# Mutating a minibinder against alkyl hydroperoxide reductase E

The target was alkyl hydroperoxide reductase E from Streptomyces.

Target sequence: MAIEVGDEAPDFELKDNHGRTVRLADFRGEKNVVLLFYPFAFTGVCTGELCALRDELPRFENDDTQLLAVSNDSIHTLRVFAEQEGLEYPLLSDFWPHGETSRAYGVFDEDKGCAVRGTFIIDKAGTVRWSVVNGLPDARDLNDYIKALEAL

Starting minibinder: GLSDEEQFKRLRNRFYFQSEMVSEEIKEVKKYLKKNGKDKKELKELVKEYEKRMKELIKKMEKVEDKNFEEVEELIEELDLIFAEMEKLIQ

Co-folded model of the target and the binder:
Amino acid sequence: MAIEVGDEAPDFELKDNHGRTVRLADFRGEKNVVLLFYPFAFTGVCTGELCALRDELPRFENDDTQLLAVSNDSIHTLRVFAEQEGLEYPLLSDFWPHGETSRAYGVFDEDKGCAVRGTFIIDKAGTVRWSVVNGLPDARDLNDYIKALEAL
Amino acid sequence: GLSDEEQFKRLRNRFYFQSEMVSEEIKEVKKYLKKNGKDKKELKELVKEYEKRMKELIKKMEKVEDKNFEEVEELIEELDLIFAEMEKLIQ
Repeated sequence: MAIEVGDEAPDFELKDNHGRTVRLADFRGEKNVVLLFYPFAFTGVCTGELCALRDELPRFENDDTQLLAVSNDSIHTLRVFAEQEGLEYPLLSDFWPHGETSRAYGVFDEDKGCAVRGTFIIDKAGTVRWSVVNGLPDARDLNDYIKALEAL
Repeated sequence: GLSDEEQFKRLRNRFYFQSEMVSEEIKEVKKYLKKNGKDKKELKELVKEYEKRMKELIKKMEKVEDKNFEEVEELIEELDLIFAEMEKLIQ
């Protein structure tokens, strides 16, 4: 049931760490989306990945591209996480209904109750153009995202 | 889509998996402190406090009434706080 390259990306409507509503459809015709799923805040692998994106942010969030990170945390937890780690891109809450968006993308682990490490690059038409799904121990490589964005 | 039963099960599964990760982090922090710390008394006491808080949260979770989503959310947020505090110790 995992979303594959060429599929229409499932829509969503989620609150970010500031309580703002973010919809995938908001970016249609305007921006490509890098949509990154991770299990939950404060873990070492998640923090390392999200901070690496922070350190290279203009490559992933600019006039042409929007970075969105999704976890199964409450917006309160995400606000603390963003403040603690200096994250300035939207952190979206897939907490309630728990895992609904993660499940729609096929990256929710029912036994662990959280997302695994899936990244989807979605073009301006809403089509998935690139994806990777790693297990929880395996960090993703942000250079692969850069290459995928350049190929759009 | 999902029933309240399935949503509650997901939240319980998340809590227990996260608590396993917090327990592993506590063990790694203890190893780090033994290997590297010279003035570590306050950090060791703080780690002991985290262990006590985590065990208390697990006991509370075992007693949560079915579909008490508010209580499960509160317990998850308390576990998040322990995790956030421990991340600061090793930064």

All structures and changes in binding described here were predicted by computation, and none was measured.

## Candidate 1

The binder was changed from L to Y at position 2 and from I to V at position 76. L2, in a loop, had grazed the target's R103, while I76, on helix 3, had rested against the target's F95.

Computed binding hardly moved, and the starting design was retained. Y2 lay against the target's E100 and R103 and hydrogen-bonded to the latter, but the shorter V76 scarcely reached F95. A gain may have offset a loss, though neither mutation was tested alone.

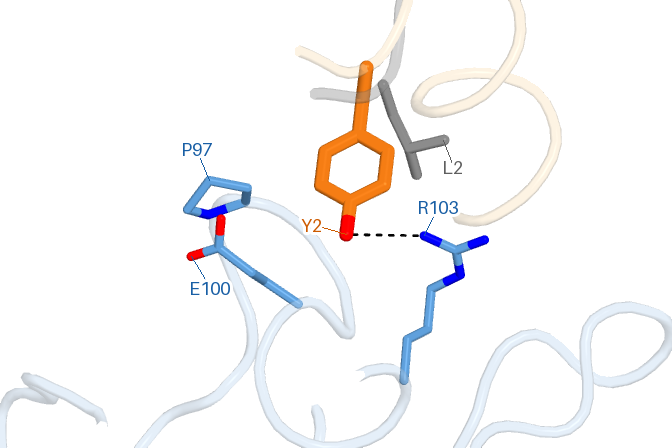
L to Y at position 2 near target P97, E100 and R103, with the old side chain gray, the new one orange and target residues blue. Dashes in these pictures mark polar contacts in a single prediction; the text goes by what most predictions agree on, which may be fewer bonds.

## Candidate 2

On helix 1, R became S at position 10. The arginine had touched the target's F108, hydrogen-bonded to its H98 backbone and formed a salt bridge with its E110, but also sat near its positively charged R103.

The calculation favored this mutation, making it the best design so far. S10 hydrogen-bonded to H98, and the binder's L2 settled against R103. Relief of charge repulsion probably outweighed the lost salt bridge.

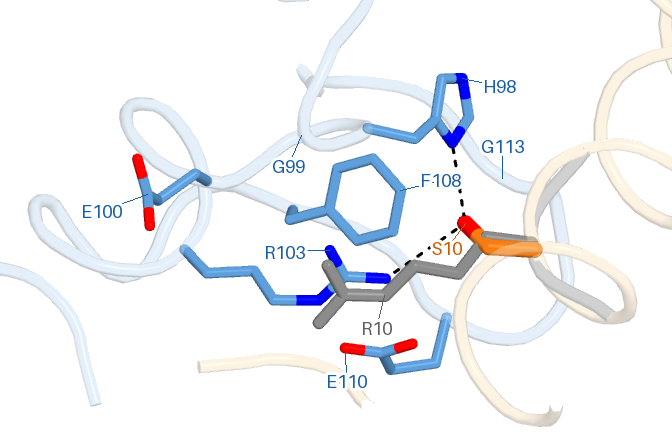
R to S at position 10, with target H98, R103, F108 and E110.

## Candidate 3

The binder's last residue, which had hydrogen-bonded to the target's E85, went from Q to N at position 91.

The candidate ranked level with the best design so far and was set aside. The shorter N91 made no lasting contact, suggesting that this bond at the end of the chain had contributed little.

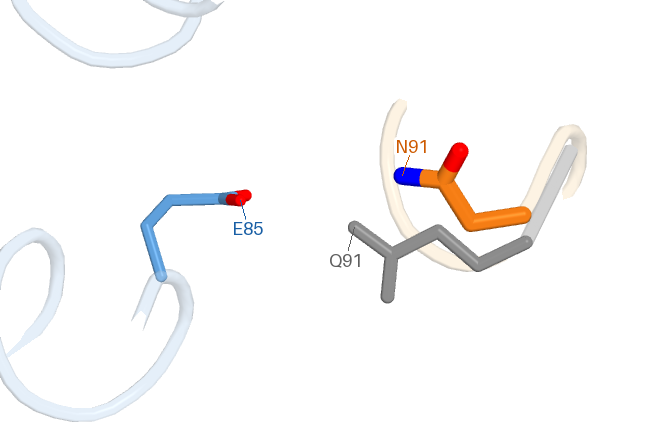
Q to N at position 91, beside target E85.

## Candidate 4

Next came E to Q at position 77, on helix 3, where the glutamate had hydrogen-bonded to the target's S74.

Predicted affinity was essentially unchanged, so E77 stayed. The glutamine found no steady partner, which implied that neither the charge nor the bond mattered much.

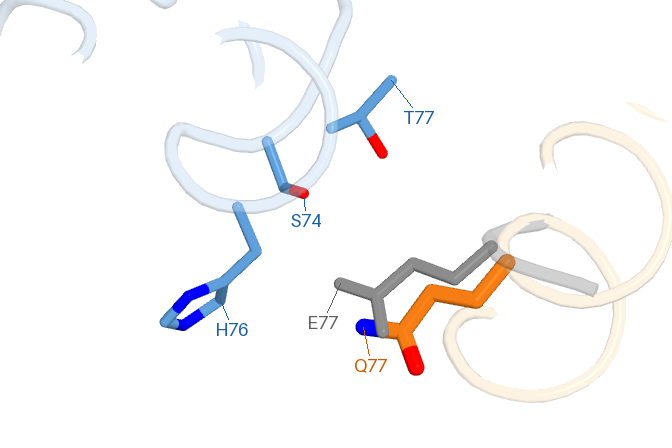
E to Q at position 77, with target S74, H76 and T77.

## Candidate 5

Helix 1 received Q to K at position 7 and R to S at position 14. Q7 had lain on the target's W96 and P97 and bonded to its H98 backbone. R14 had touched the target's F40, H98 and G113, hydrogen-bonded to the backbone at N72 and K112, and formed a salt bridge with D73.

Computed binding went down, and both mutations were dropped. K7 kept the packing but lost the hydrogen bond, while S14 reached only G113. Losing the arginine's network seemed the likelier cause, although the pairing left that uncertain.

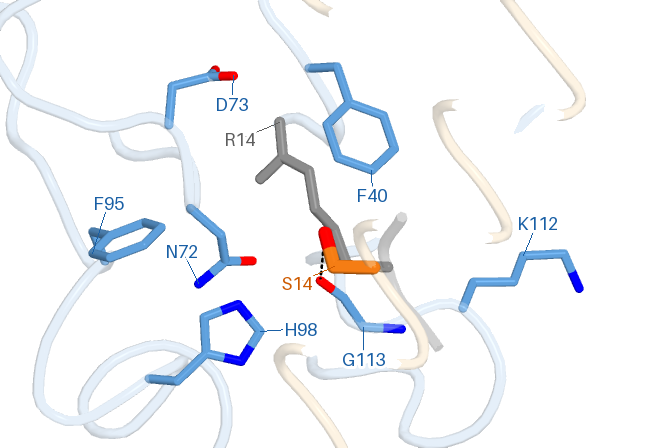
R to S at position 14, with target F40, N72, D73, H98 and G113.

## Candidate 6

This candidate carried E to D at position 77, shortening the binder side chain that had bonded to the target's S74.

The calculation showed no real preference, and the mutation was not kept. D77 only brushed the target's S74 and T77. As with glutamine, the hydrogen bond appeared dispensable.

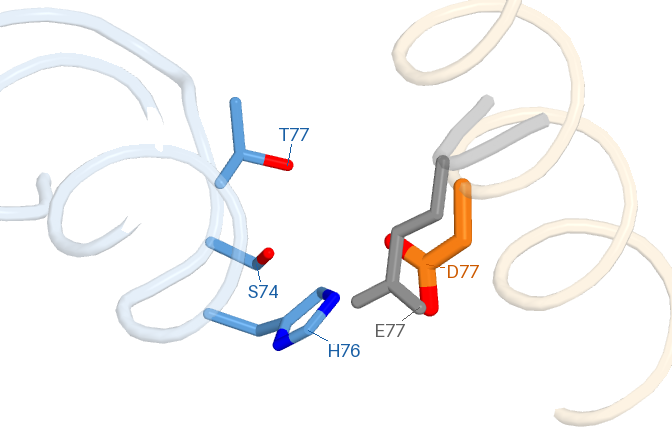
E to D at position 77, near target S74, H76 and T77.

## Candidate 7

On helix 3, D was changed to R at position 80. The aspartate had touched and hydrogen-bonded to the target's T77, despite lying close to the target's negatively charged D73.

The mutation was predicted to destabilize the complex and was discarded. R80 formed no salt bridge with D73 and instead leaned on the target's F42. The T77 bond vanished, as did the binder's contacts from A84 to the target's F42 and Q84. The long side chain probably disturbed the seating of the helix.

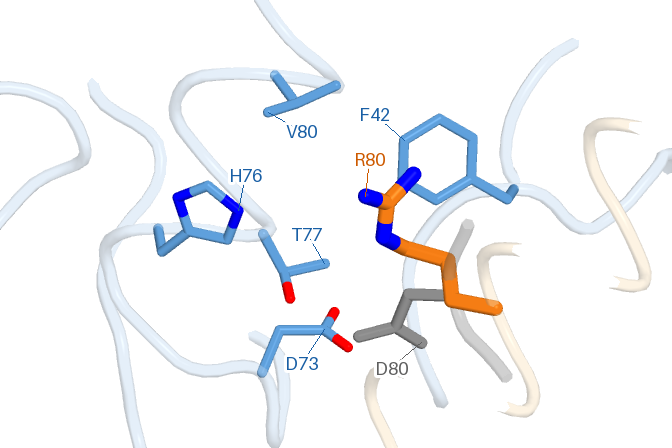
D to R at position 80, with target F42, D73 and T77.

## Candidate 8

The mutation here was L to R at position 11, where the helix 1 leucine had nestled against the target's F95 and H98.

This candidate ranked lower, so L11 remained. R11 bonded to the F95 backbone and touched the target's W96 and H98, but no longer packed against F95, and the binder's Q7 lost contact with W96. This aromatic patch seemed better suited to a compact hydrophobic residue than to a long, charged one.

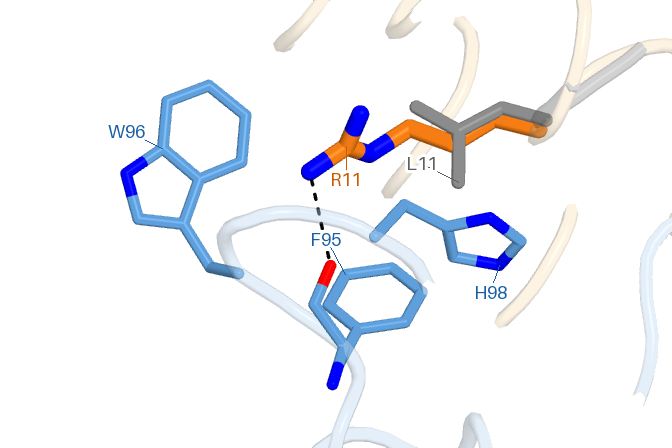
L to R at position 11, with target F95, W96 and H98.

## Candidate 9

Q was replaced by Y at position 7. The binder's glutamine had covered the target's W96 and P97 and bonded to its H98 backbone.

No clear change in affinity was expected, and Q7 was retained. Y7 rested on all of these residues without the hydrogen bond, so ring packing may have compensated. This also pointed toward position 14 as the main problem in candidate 5.

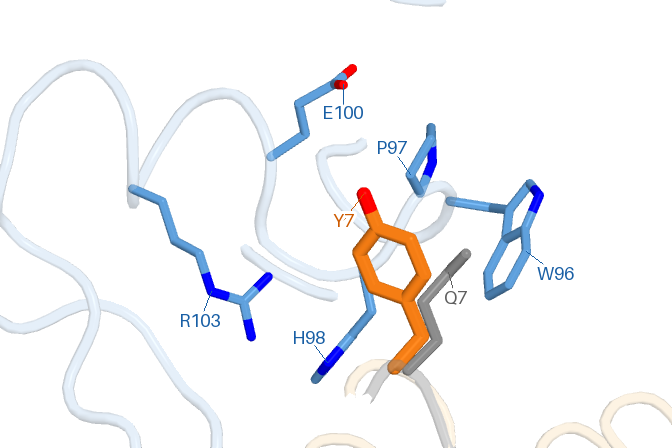
Q to Y at position 7, with target W96, P97 and H98.

## Candidate 10

Helix 3 was mutated from A to I at position 84. The alanine had touched the target's F42, and its backbone had bonded to the target's Q84.

Computed binding held steady, and the mutation was left behind. I84 still met F42, but the backbone bond was lost, along with packing by the binder's D80 and K88. The extra bulk apparently offered no net benefit.

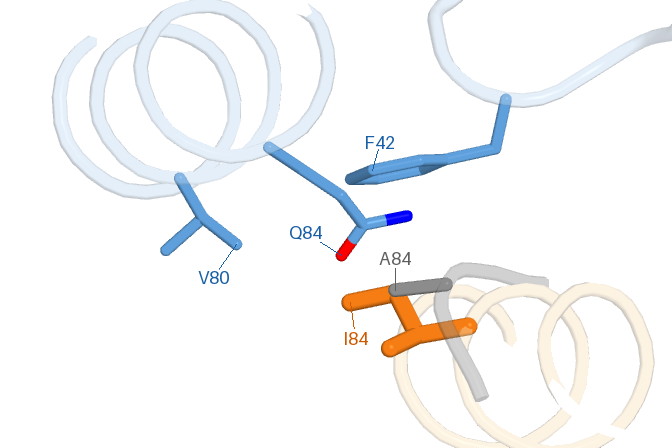
A to I at position 84, near target F42, V80 and Q84.

## Candidate 11

Helix 3 received F to M at position 83 and E to Q at position 87. F83 had sat against the target's F42 and T43, and E87 had been near the target's like-charged E85.

The pair was expected to enhance affinity and became the best design so far. M83 kept the same partners, while Q87 lay on F42 and hydrogen-bonded to its backbone and to the target's T47. Reduced repulsion or a better fit from the flexible methionine could have helped, but their contributions could not be separated.

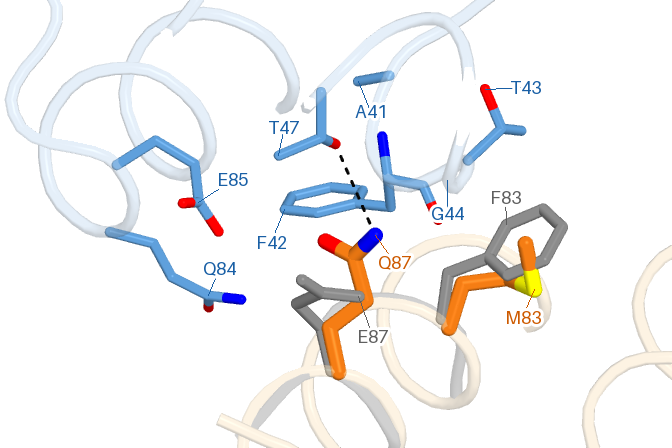
F to M at position 83 and E to Q at position 87, with target F42, T43, T47 and E85.

## Candidate 12

On helix 1, Q became R at position 18, where the glutamine had rested on the target's F40.

Computed binding went up, and R18 was carried forward. It preserved the F40 contact and added a hydrogen bond to the target's A41 backbone. The binder's R14 also rearranged, bonding to the target's backbone at P39 in place of N72 and K112. Arginine's reach and hydrogen-bond donors probably suited this loop.

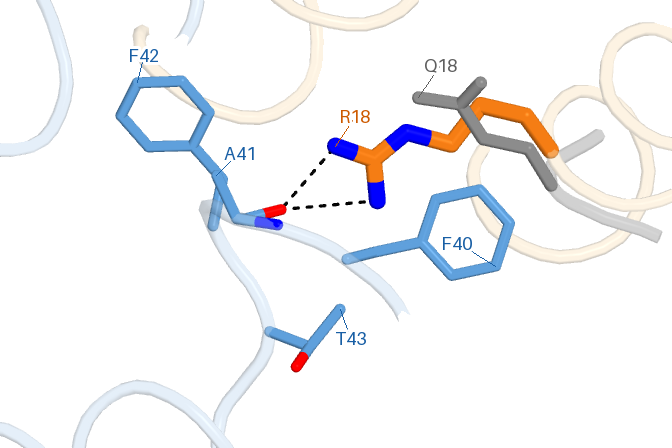
Q to R at position 18, beside target F40 and A41.

## Candidate 13

The binder went from A to G at position 84, removing the methyl group that had touched the target's F42.

The ranking was about the same, and alanine stayed. G84 lost that contact but kept the backbone bond to the target's Q84. With isoleucine also neutral, side-chain size seemed to matter little here.

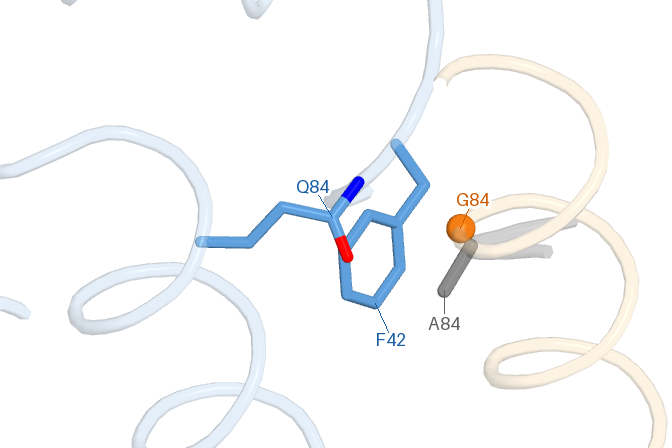
A to G at position 84, with target F42 and Q84.

## Candidate 14

This candidate combined E to Q at position 6 with K to L at position 88. The binder's E6 had made no persistent contact, and its K88 had leaned on the target's Q84.

The calculation was indifferent, and neither mutation was adopted. Q6 remained unengaged and L88 still touched Q84, so the exchange presumably altered little that the target depended on.

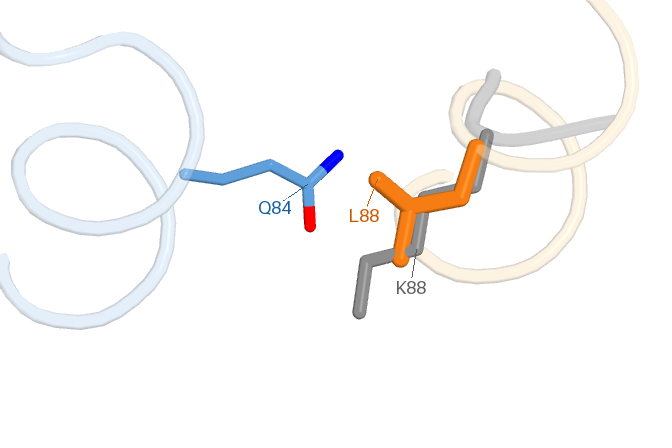
K to L at position 88, beside target Q84.

## Candidate 15

R was changed to V at position 14. The binder's arginine had formed a salt bridge with the target's D73, bonded to its P39 and G113 backbones, and packed among F40, N72, H98 and G113.

The calculation strongly disfavored this mutation, and R14 was kept. V14 touched only G113, and the binder's N13 lost its hold on the target's E110 and D111. The binder's R18 took over the D73 salt bridge without rescuing predicted binding, suggesting that the site needed arginine's shape and backbone bonds as well as its charge.

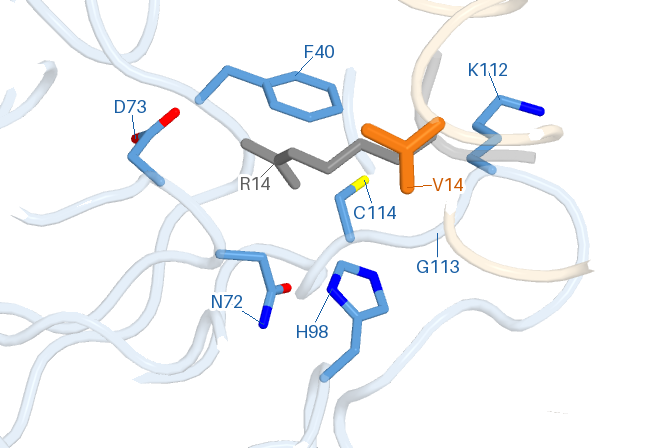
R to V at position 14, with target F40, N72, D73, H98 and G113.

## The resulting design

The best design overall was candidate 12, carrying R to S at position 10, Q to R at position 18, F to M at position 83 and E to Q at position 87. It ranked far higher than the start, and its interface was predicted with confidence.

Final sequence: GLSDEEQFKSLRNRFYFRSEMVSEEIKEVKKYLKKNGKDKKELKELVKEYEKRMKELIKKMEKVEDKNFEEVEELIEELDLIMAEMQKLIQ

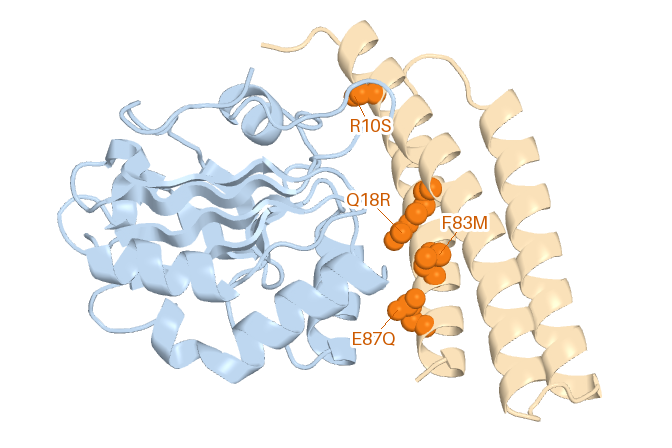
The whole final complex, with the target pale blue, the binder pale orange and the side chains that differ from the start as orange spheres.

## What the target wanted

On binder helix 1, the predictions favored arginine at position 14, reaching the target's D73 and nearby backbone, and another arginine at 18, against the target's F40 and A41. They preferred leucine at 11 beside the target's F95, and a small, neutral serine at 10 near its R103. The binder's F17 and M21 also covered F40, though neither was varied.

On helix 3, the predictions favored aspartate over arginine at 80, and methionine at 83 together with glutamine at 87 against the target's F42. The hydrogen bonds of Q87 did not persist in the final model, so packing and neutrality were the safer lessons. Binder positions 7, 77, 84 and 91 tolerated individual substitutions without predicted gain.

The calculations argued against shortening the binder's R14, placing arginine at 11 or 80, and, more tentatively, leaving like charges beside the target's R103 or E85.